Fitting a minibinder to an arginine-rich surface

How does a small helical protein grip a surface crowded with charge? Charged side chains are comfortable in water, and burying them is costly unless they find suitable partners. That was the problem posed by our target, a bacterial CENP-V/GFA domain-containing protein, whose site mixed arginines with acidic, aromatic and aliphatic residues across strands and loops.

Target sequence: MSGPHVEASCHCGAVRFTLDAAPEVVTDCNCSICRRYGVLWAYYSPTQVHFDPAPPETDTYGWGRRGILFHRCKTCGCMTHWSSVDPKRDRMGVNARMLEPQVLAAARVRLLDGASAD

Starting binder, 92 residues: NRLLKILGVSVEQAKDYDYVLNNISEIKERLEKFILAGPASDLSNEAKGALDEAYYLMKDHVEKIAKGRATESMVTFIQRQLLEILEVLARQ

The predicted pose of the binder on its target:
Amino acid sequence: MSGPHVEASCHCGAVRFTLDAAPEVVTDCNCSICRRYGVLWAYYSPTQVHFDPAPPETDTYGWGRRGILFHRCKTCGCMTHWSSVDPKRDRMGVNARMLEPQVLAAARVRLLDGASAD
Amino acid sequence: NRLLKILGVSVEQAKDYDYVLNNISEIKERLEKFILAGPASDLSNEAKGALDEAYYLMKDHVEKIAKGRATESMVTFIQRQLLEILEVLARQ
């Protein structure tokens, strides 16, 4: 059974997803919401991220003018990914902290000063 | 580099505060075209993510600048993003 290279899930296992490739870089954004989530973003096309179940059982939070919705597991509350409200946008972000620690540790951390953008 | 020519912003331009301030709408449009056009298909996820971030952050700043609410920190933030994008594209 050959499948996608990496797997991730929320703590309780209700939101599970696989990525077509492990992240090489993760982004540590310091904007007000990202720092509170404590997230490290890995960016993908939505076609590279495969939820099981699909769609994932999440609640969303929309903030600011960035055109995205932050998803959290309905059961355990883990923030798992963001999705775009614009269907033409071929980008989403997954919270790389949902990956196994060794997979995350292999990625380079890129710092983003999102706080200046407010 | 072909990707750098498509973007149309040089390192020297990105370092020029007044250039970025006065041309932010055109810079945003160039990023938008690059993101939506097929040339991005071969970029790494890092490069695609950086372009997407810069485009969507610039949308917010362009609106504020158009309303006369530009701050020095907004422009310097955009400059840092452009320089990062140029570095990422140069590595492709």
């Amino acid at each position: 059974m050959s499948g996608p290279h990496v797997e991730a899930s929320c703590h309780c296992g209700a939101v599970r997803f696989t990525l077509d490739a492990a992240p090489e870089v993760v982004t540590d954004c310091n904007c007000s919401i990202c720092r509170r989530y404590g997230v490290l973003w890995a960016y993908y096309s939505p076609t590279q991220v495969h939820f099981d179940p699909a769609p994932p059982e999440t609640d969303t939070y929309g903030w600011g003018r960035r055109g995205i919705l932050f998803h959290r597991c309905k059961t355990c509350g883990c923030m798992t990914h963001w999705s775009s409200v614009d269907p033409k946008r071929d980008r989403m972000g997954v919270n790389a902290r949902m990956l196994e620690p060794q997979v995350l540790a292999a990625a380079r951390v890129r710092l983003l000063d999102g706080a200046s953008a407010d | 580099n072909r990707l750098l020519k498509i973007l149309g912003v040089s390192v020297e331009q990105a370092k020029d505060y007044d250039y970025v301030l006065n041309n932010i709408s055109e810079i945003k449009e160039r990023l938008e075209k690059f993101i939506l056009a097929g040339p991005a298909s071969d970029l790494s996820n890092e490069a695609k993510g950086a372009l997407d971030e810069a485009y969507y952050l610039m949308k917010d700043h362009v609106e504020k600048i158009a309303k006369g609410r530009a701050t020095e920190s907004m422009v310097t933030f955009i400059q840092r993003q452009l320089l990062e994008i140029l570095e990422v594209l140069a590595r492709q």

Every structure and outcome here was computed, so take the effects on binding as plausible estimates rather than measurements. The starting binder met the target mainly through its fourth and fifth helices. Each variant carried substitutions in the best binder so far, which I will call the template, and was judged against it.

In the Asp52Trp variant, the predicted bond with the target was far weaker than in the template. Binder Asp52, on the fourth helix, had formed a salt bridge with target Arg89 and rested against target Arg91. The variant could not be placed reliably, but a bulky, neutral indole was presumably a poor replacement for a carboxylate between arginines.

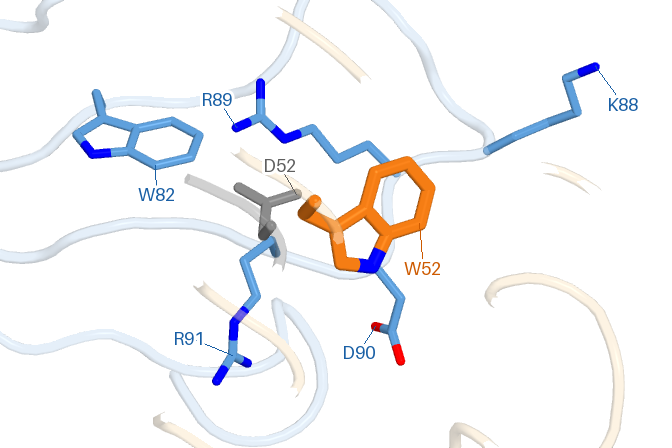
Asp52Trp is shown near target Trp82, Arg89 and Arg91, with the old side chain gray, the new one orange and target residues blue. Throughout, dashed lines are the polar contacts of just the one model drawn; the text counts only contacts that most of the models share.

The binder with Tyr56Asp was expected to bind far less avidly than the template. One helical turn along from position 52, the tyrosine had lain against target Arg89. No trustworthy complex emerged, so I can only infer that this arginine was better served by a broad ring than by another short acid.

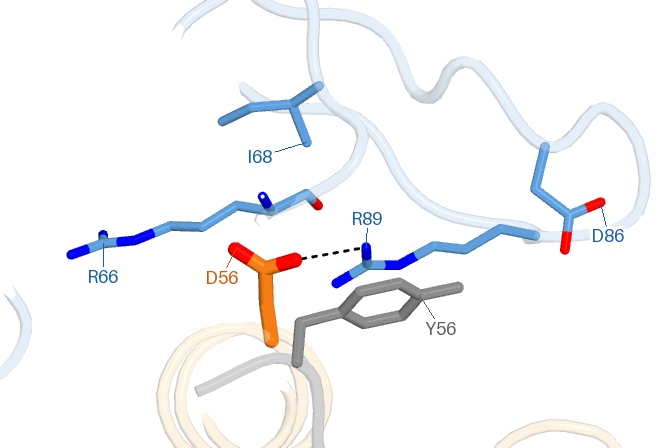
Tyr56Asp is shown with target Arg66, Asp86 and Arg89.

Adding Lys48Glu made little difference to predicted binding, and it was not kept. The lysine had touched target Arg91 despite their shared positive charge. Glutamate preserved the contact and removed the repulsion but formed no salt bridge, suggesting that charge mattered little here.

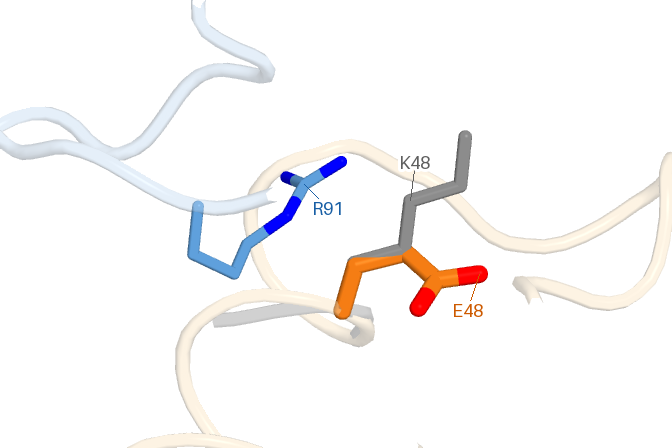
Lys48Glu is shown beside target Arg91.

The next change was Glu53Thr+Glu63Asp, and the modelled hold on the target was about the same. Threonine still touched target Leu112 but gave up the glutamate's hydrogen bond and packing with target Tyr43 and its salt bridge to target Arg110. Binder Asp63 lost the bridge to target Arg65. The contacts did not explain why these losses cost so little, and the template stayed.

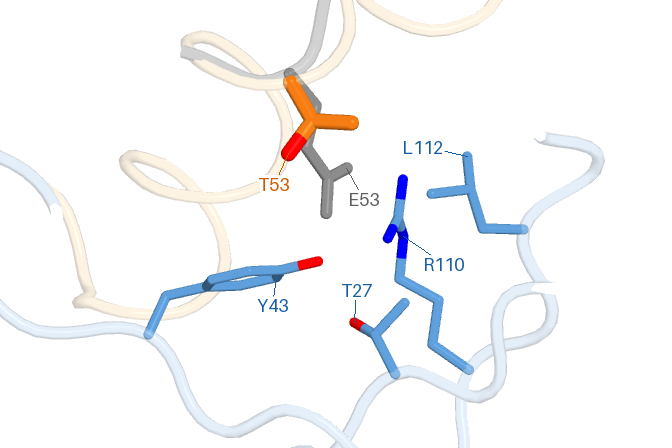
Glu53Thr is shown with target Tyr43, Arg110 and Leu112.

Put simply, Met58Leu was predicted to leave the binder sticking much as before. Neither side chain made steady contact with the target. Elsewhere, binder Ser73 gained a hydrogen bond to the backbone of target Ser116, while binder Phe77 lost contact with that serine. The substitution was set aside.

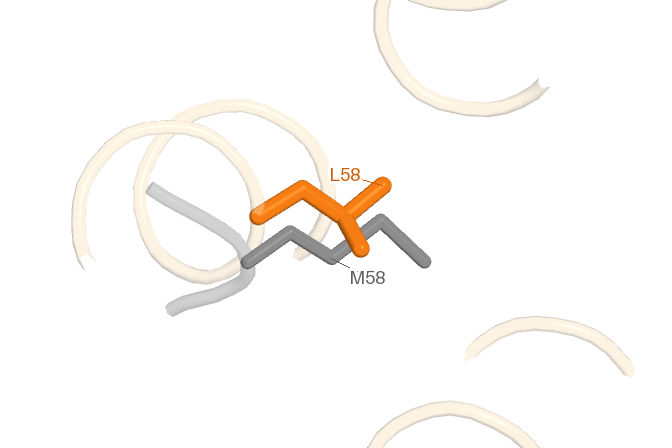
Met58Leu is shown with no target residue near enough to draw.

Under Asn45Ser+Glu53Gln, the computed affinity fell. Binder Asn45 had only grazed target Tyr43, Tyr44, Gln48 and Arg91, while glutamine at position 53 removed the charge that had paired with target Arg110. With no dependable structure, the blame could not be divided.

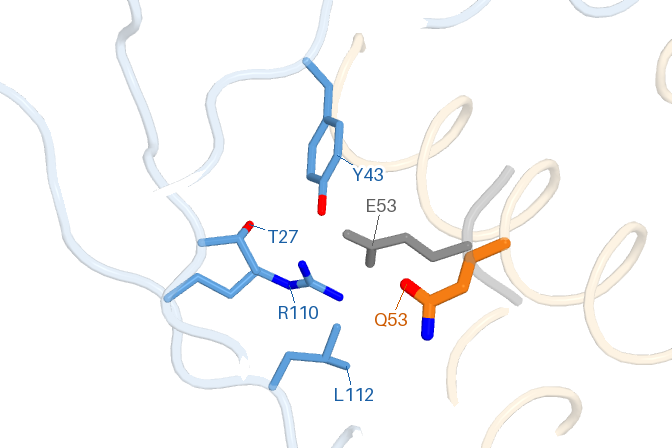
Glu53Gln is shown with target Tyr43, Arg110 and Leu112.

In the Lys48Trp+Gln81Trp variant, the modelled association was far weaker than in the template. Binder Lys48 had lain against target Arg91, and Gln81, on the binder's fifth helix, had brushed target Leu112. The large rings may have crowded the interface, though the binding geometry was too uncertain to tell.

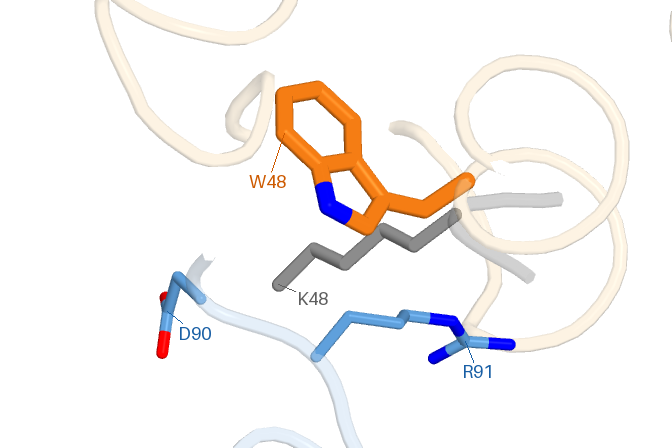
Lys48Trp is shown beside target Asp90 and Arg91.

The binder with Asn45Trp+Tyr56Asp was predicted to bind far less avidly, and its position on the target was unresolved. Replacing the tyrosine that met target Arg89 had already been very costly alone. We therefore learned little about tryptophan at position 45, near target Tyr44 and Gln48.

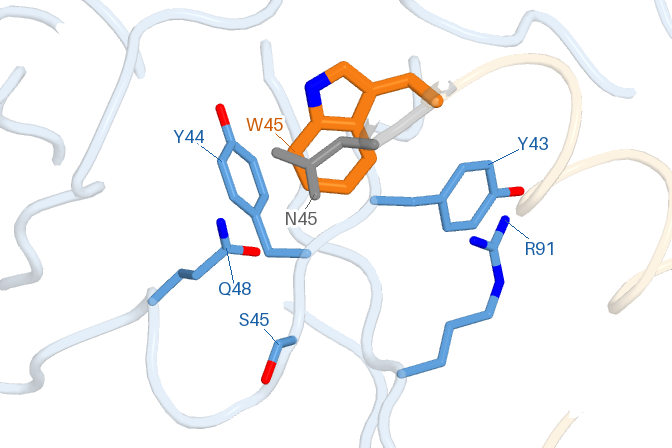
Asn45Trp is shown with target Tyr43, Tyr44, Gln48 and Arg91.

Adding Glu53Asp made predicted binding tighter, and this variant became the template. Aspartate kept the hydrogen bond to target Tyr43, the packing against target Tyr43 and Leu112, and the salt bridge to target Arg110. Binder Arg80 lost its bridge to target Asp113, so the contacts alone did not explain the gain. Perhaps the shorter acid did the same job while surrendering less flexibility.

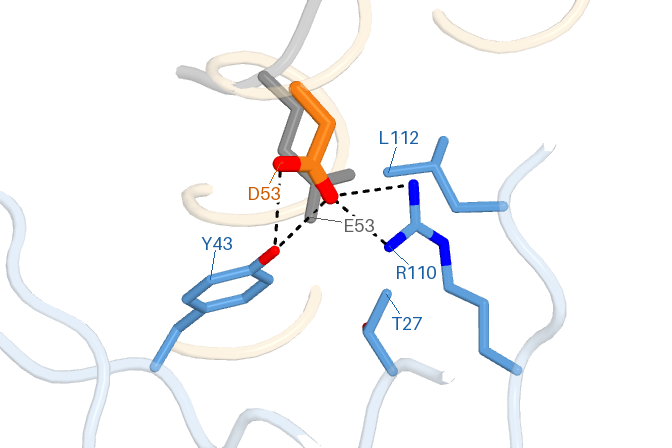
Glu53Asp is shown with target Thr27, Tyr43, Arg110 and Leu112.

Then came Glu46Leu, and the computed hold was far looser. Although close to the like charge of target Glu24, the glutamate had touched target Val25 and paired with target Arg108. No reliable arrangement was found for leucine, which could suit a valine but could not replace a polar interaction.

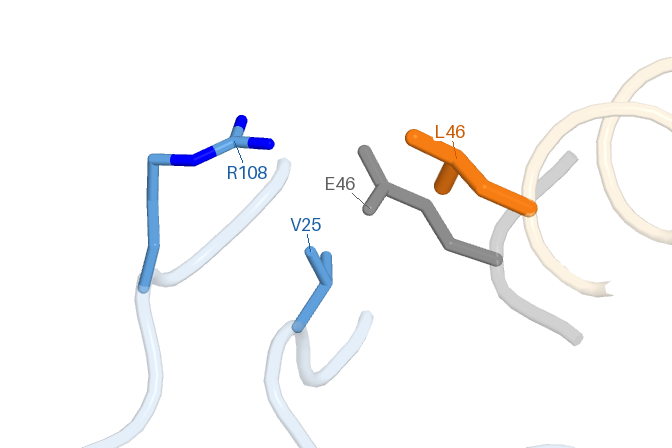
Glu46Leu is shown with target Val25 and Arg108.

In short, Lys48Trp+Leu57Tyr was expected to make the binder stick less tightly. Tryptophan traded contact with target Arg91 for a hydrogen bond to the backbone of target Asp90. The leucine had nestled against target Leu112, Gly114 and Ala117, whereas tyrosine kept only the alanine and hydrogen-bonded to target Arg66. Other contacts appeared too, but binder Asn45 lost its hydrogen bonds to target Gln48 and Arg91, and binder Asp53 its bond to target Tyr43. The rearrangement apparently cost more than it returned.

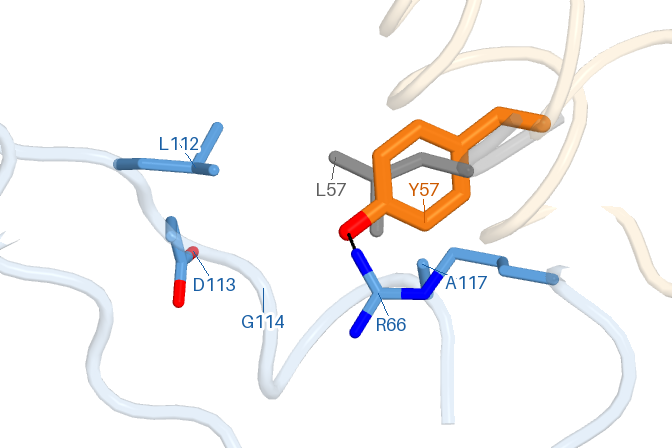
Leu57Tyr is shown with target Arg66, Leu112, Gly114 and Ala117.

Under Asn45Ser+Gly49Ser, predicted affinity dropped steeply, leaving no credible complex to inspect. In this template, binder Asn45 leaned on target Tyr44 and hydrogen-bonded to target Gln48 and Arg91, while binder Gly49 skimmed target Tyr43 and Arg91. Serine might have been too short at the first position, too large at the second, or both.

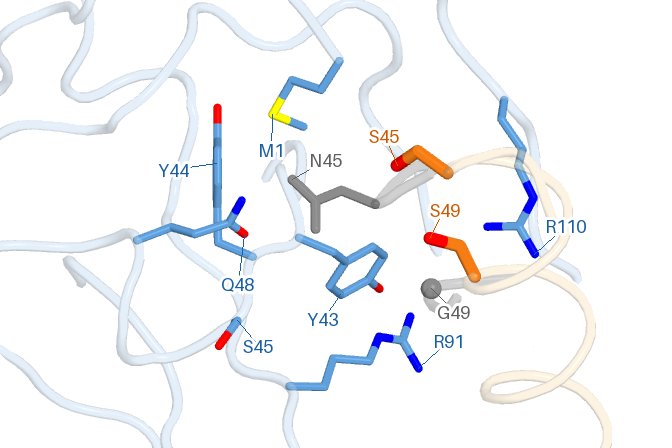
Asn45Ser+Gly49Ser is shown with target Tyr43, Tyr44, Gln48 and Arg91.

In the Asn45Ser variant, the computed bond was far weaker than in the template. The placement was again uncertain, but this substitution was evidently enough for a large loss without any change at position 49. Serine probably could not span target Gln48 and Arg91 as the asparagine's amide had.

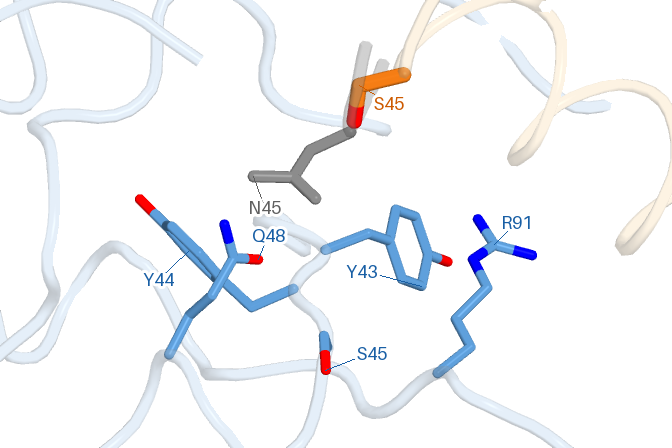
Asn45Ser is shown with target Tyr44, Gln48 and Arg91.

The binder with Ala50Glu+Ser73Arg was expected to bind more avidly, and it became the template. Where alanine had scarcely reached target Arg110, glutamate lay against it and formed a salt bridge. On the fifth helix, arginine replaced a serine with no steady partner, pairing with target Asp118 and hydrogen-bonding to the backbone of target Ser116. Binder Arg80 also regained its bridge to target Asp113. Both substitutions supplied complementary charge, but neither was tested alone.

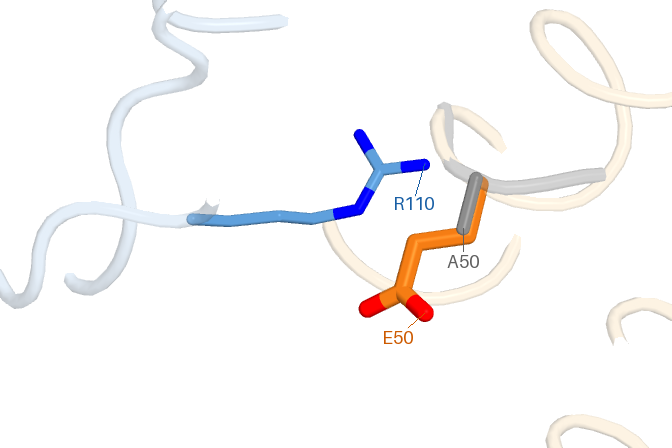
Ala50Glu is shown beside target Arg110.

The next change was Pro39Tyr, and the predicted hold was far tighter, so it was carried forward. The proline, on the binder's third helix, had made no lasting contact. Tyrosine settled against the target loop of Arg89, Asp90 and Arg91. Its broad ring probably extended the interface, although removing proline may also have relaxed the helix.

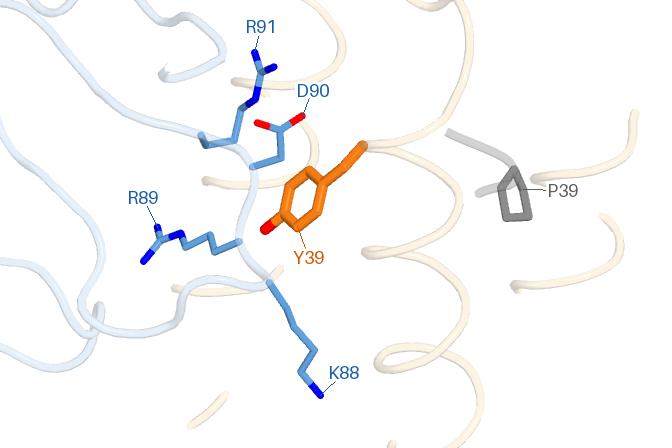
Pro39Tyr is shown with target Lys88, Arg89, Asp90 and Arg91, the old binder laid onto the new pose.

Put simply, Asp53Glu+Arg80Ser made the modelled binder stick less tightly. The longer acid kept its packing and its bridge to target Arg110 but lost the hydrogen bond to target Tyr43. Serine gave up the bridge to target Asp113, and binder Leu57 slipped off target Gly114. This agreed with the earlier preference for aspartate, though either substitution could have contributed.

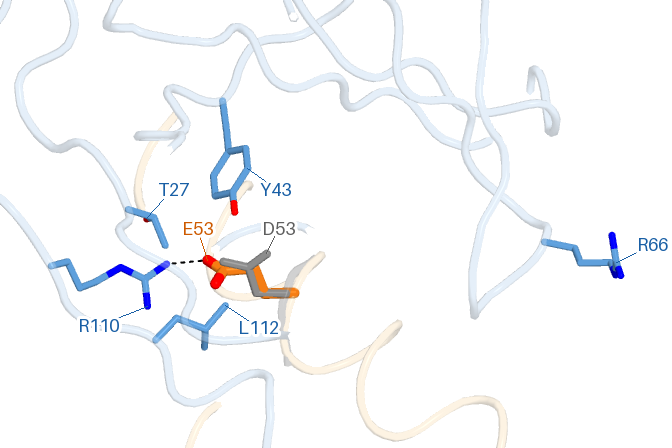
Asp53Glu is shown with target Tyr43, Arg110 and Leu112.

Under Tyr39Arg, the expected affinity moved downward. Arginine touched target Arg89 and hydrogen-bonded to its backbone, but no longer covered target Asp90 and Arg91. Binder Leu36 lost contact with target Lys88, and binder Asn45 lost its packing on target Tyr44 and its bond to target Arg91. A flexible cation seemed less suited than a ring to this largely basic loop.

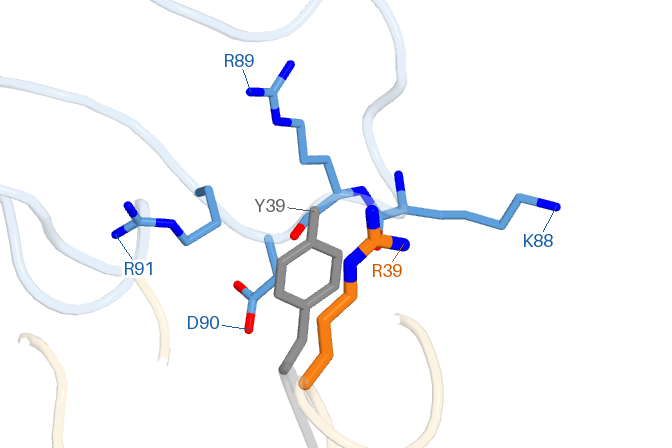
Tyr39Arg is shown with target Lys88, Arg89, Asp90 and Arg91.

The best design overall thus carried Pro39Tyr+Ala50Glu+Glu53Asp+Ser73Arg. Its interface was modelled with confidence, and it was predicted to bind far better than the start.

Final sequence: NRLLKILGVSVEQAKDYDYVLNNISEIKERLEKFILAGYASDLSNEAKGELDDAYYLMKDHVEKIAKGRATERMVTFIQRQLLEILEVLARQ

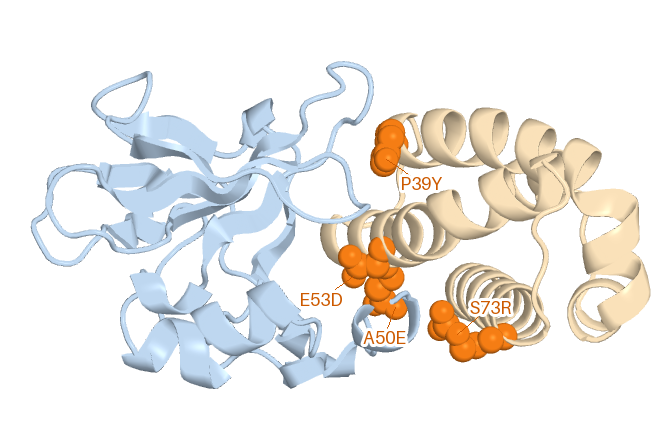
The whole final complex is shown with the target pale blue, the binder pale orange and the side chains that differ from the start as orange spheres.

So what did this target want? Around the target's Arg89 to Arg91 loop, the predictions favored a binder with tyrosines at 39 and 56, aspartate at 52, and an asparagine at 45 that also reached target Gln48. Facing the target's strands, they favored glutamate over leucine at 46 and a short acid at 53, beside target Tyr43 and Arg110. With less certain individual credit, they favored glutamate at 50 for that same arginine, leucine at 57 against target Leu112, and arginines at 73 and 80 along the target's Asp113 to Asp118 stretch. In the final model, binder Arg73 held that stretch through hydrogen bonds to its backbone.

The binder tolerated glutamate at 48 and leucine at 58 without predicted benefit. The predictions argued against shortening its Asn45, removing the acids at 46 or 52, or exchanging either interface tyrosine for a charged residue. Every variant that introduced tryptophan also fared worse, although only at position 52 was it tested alone.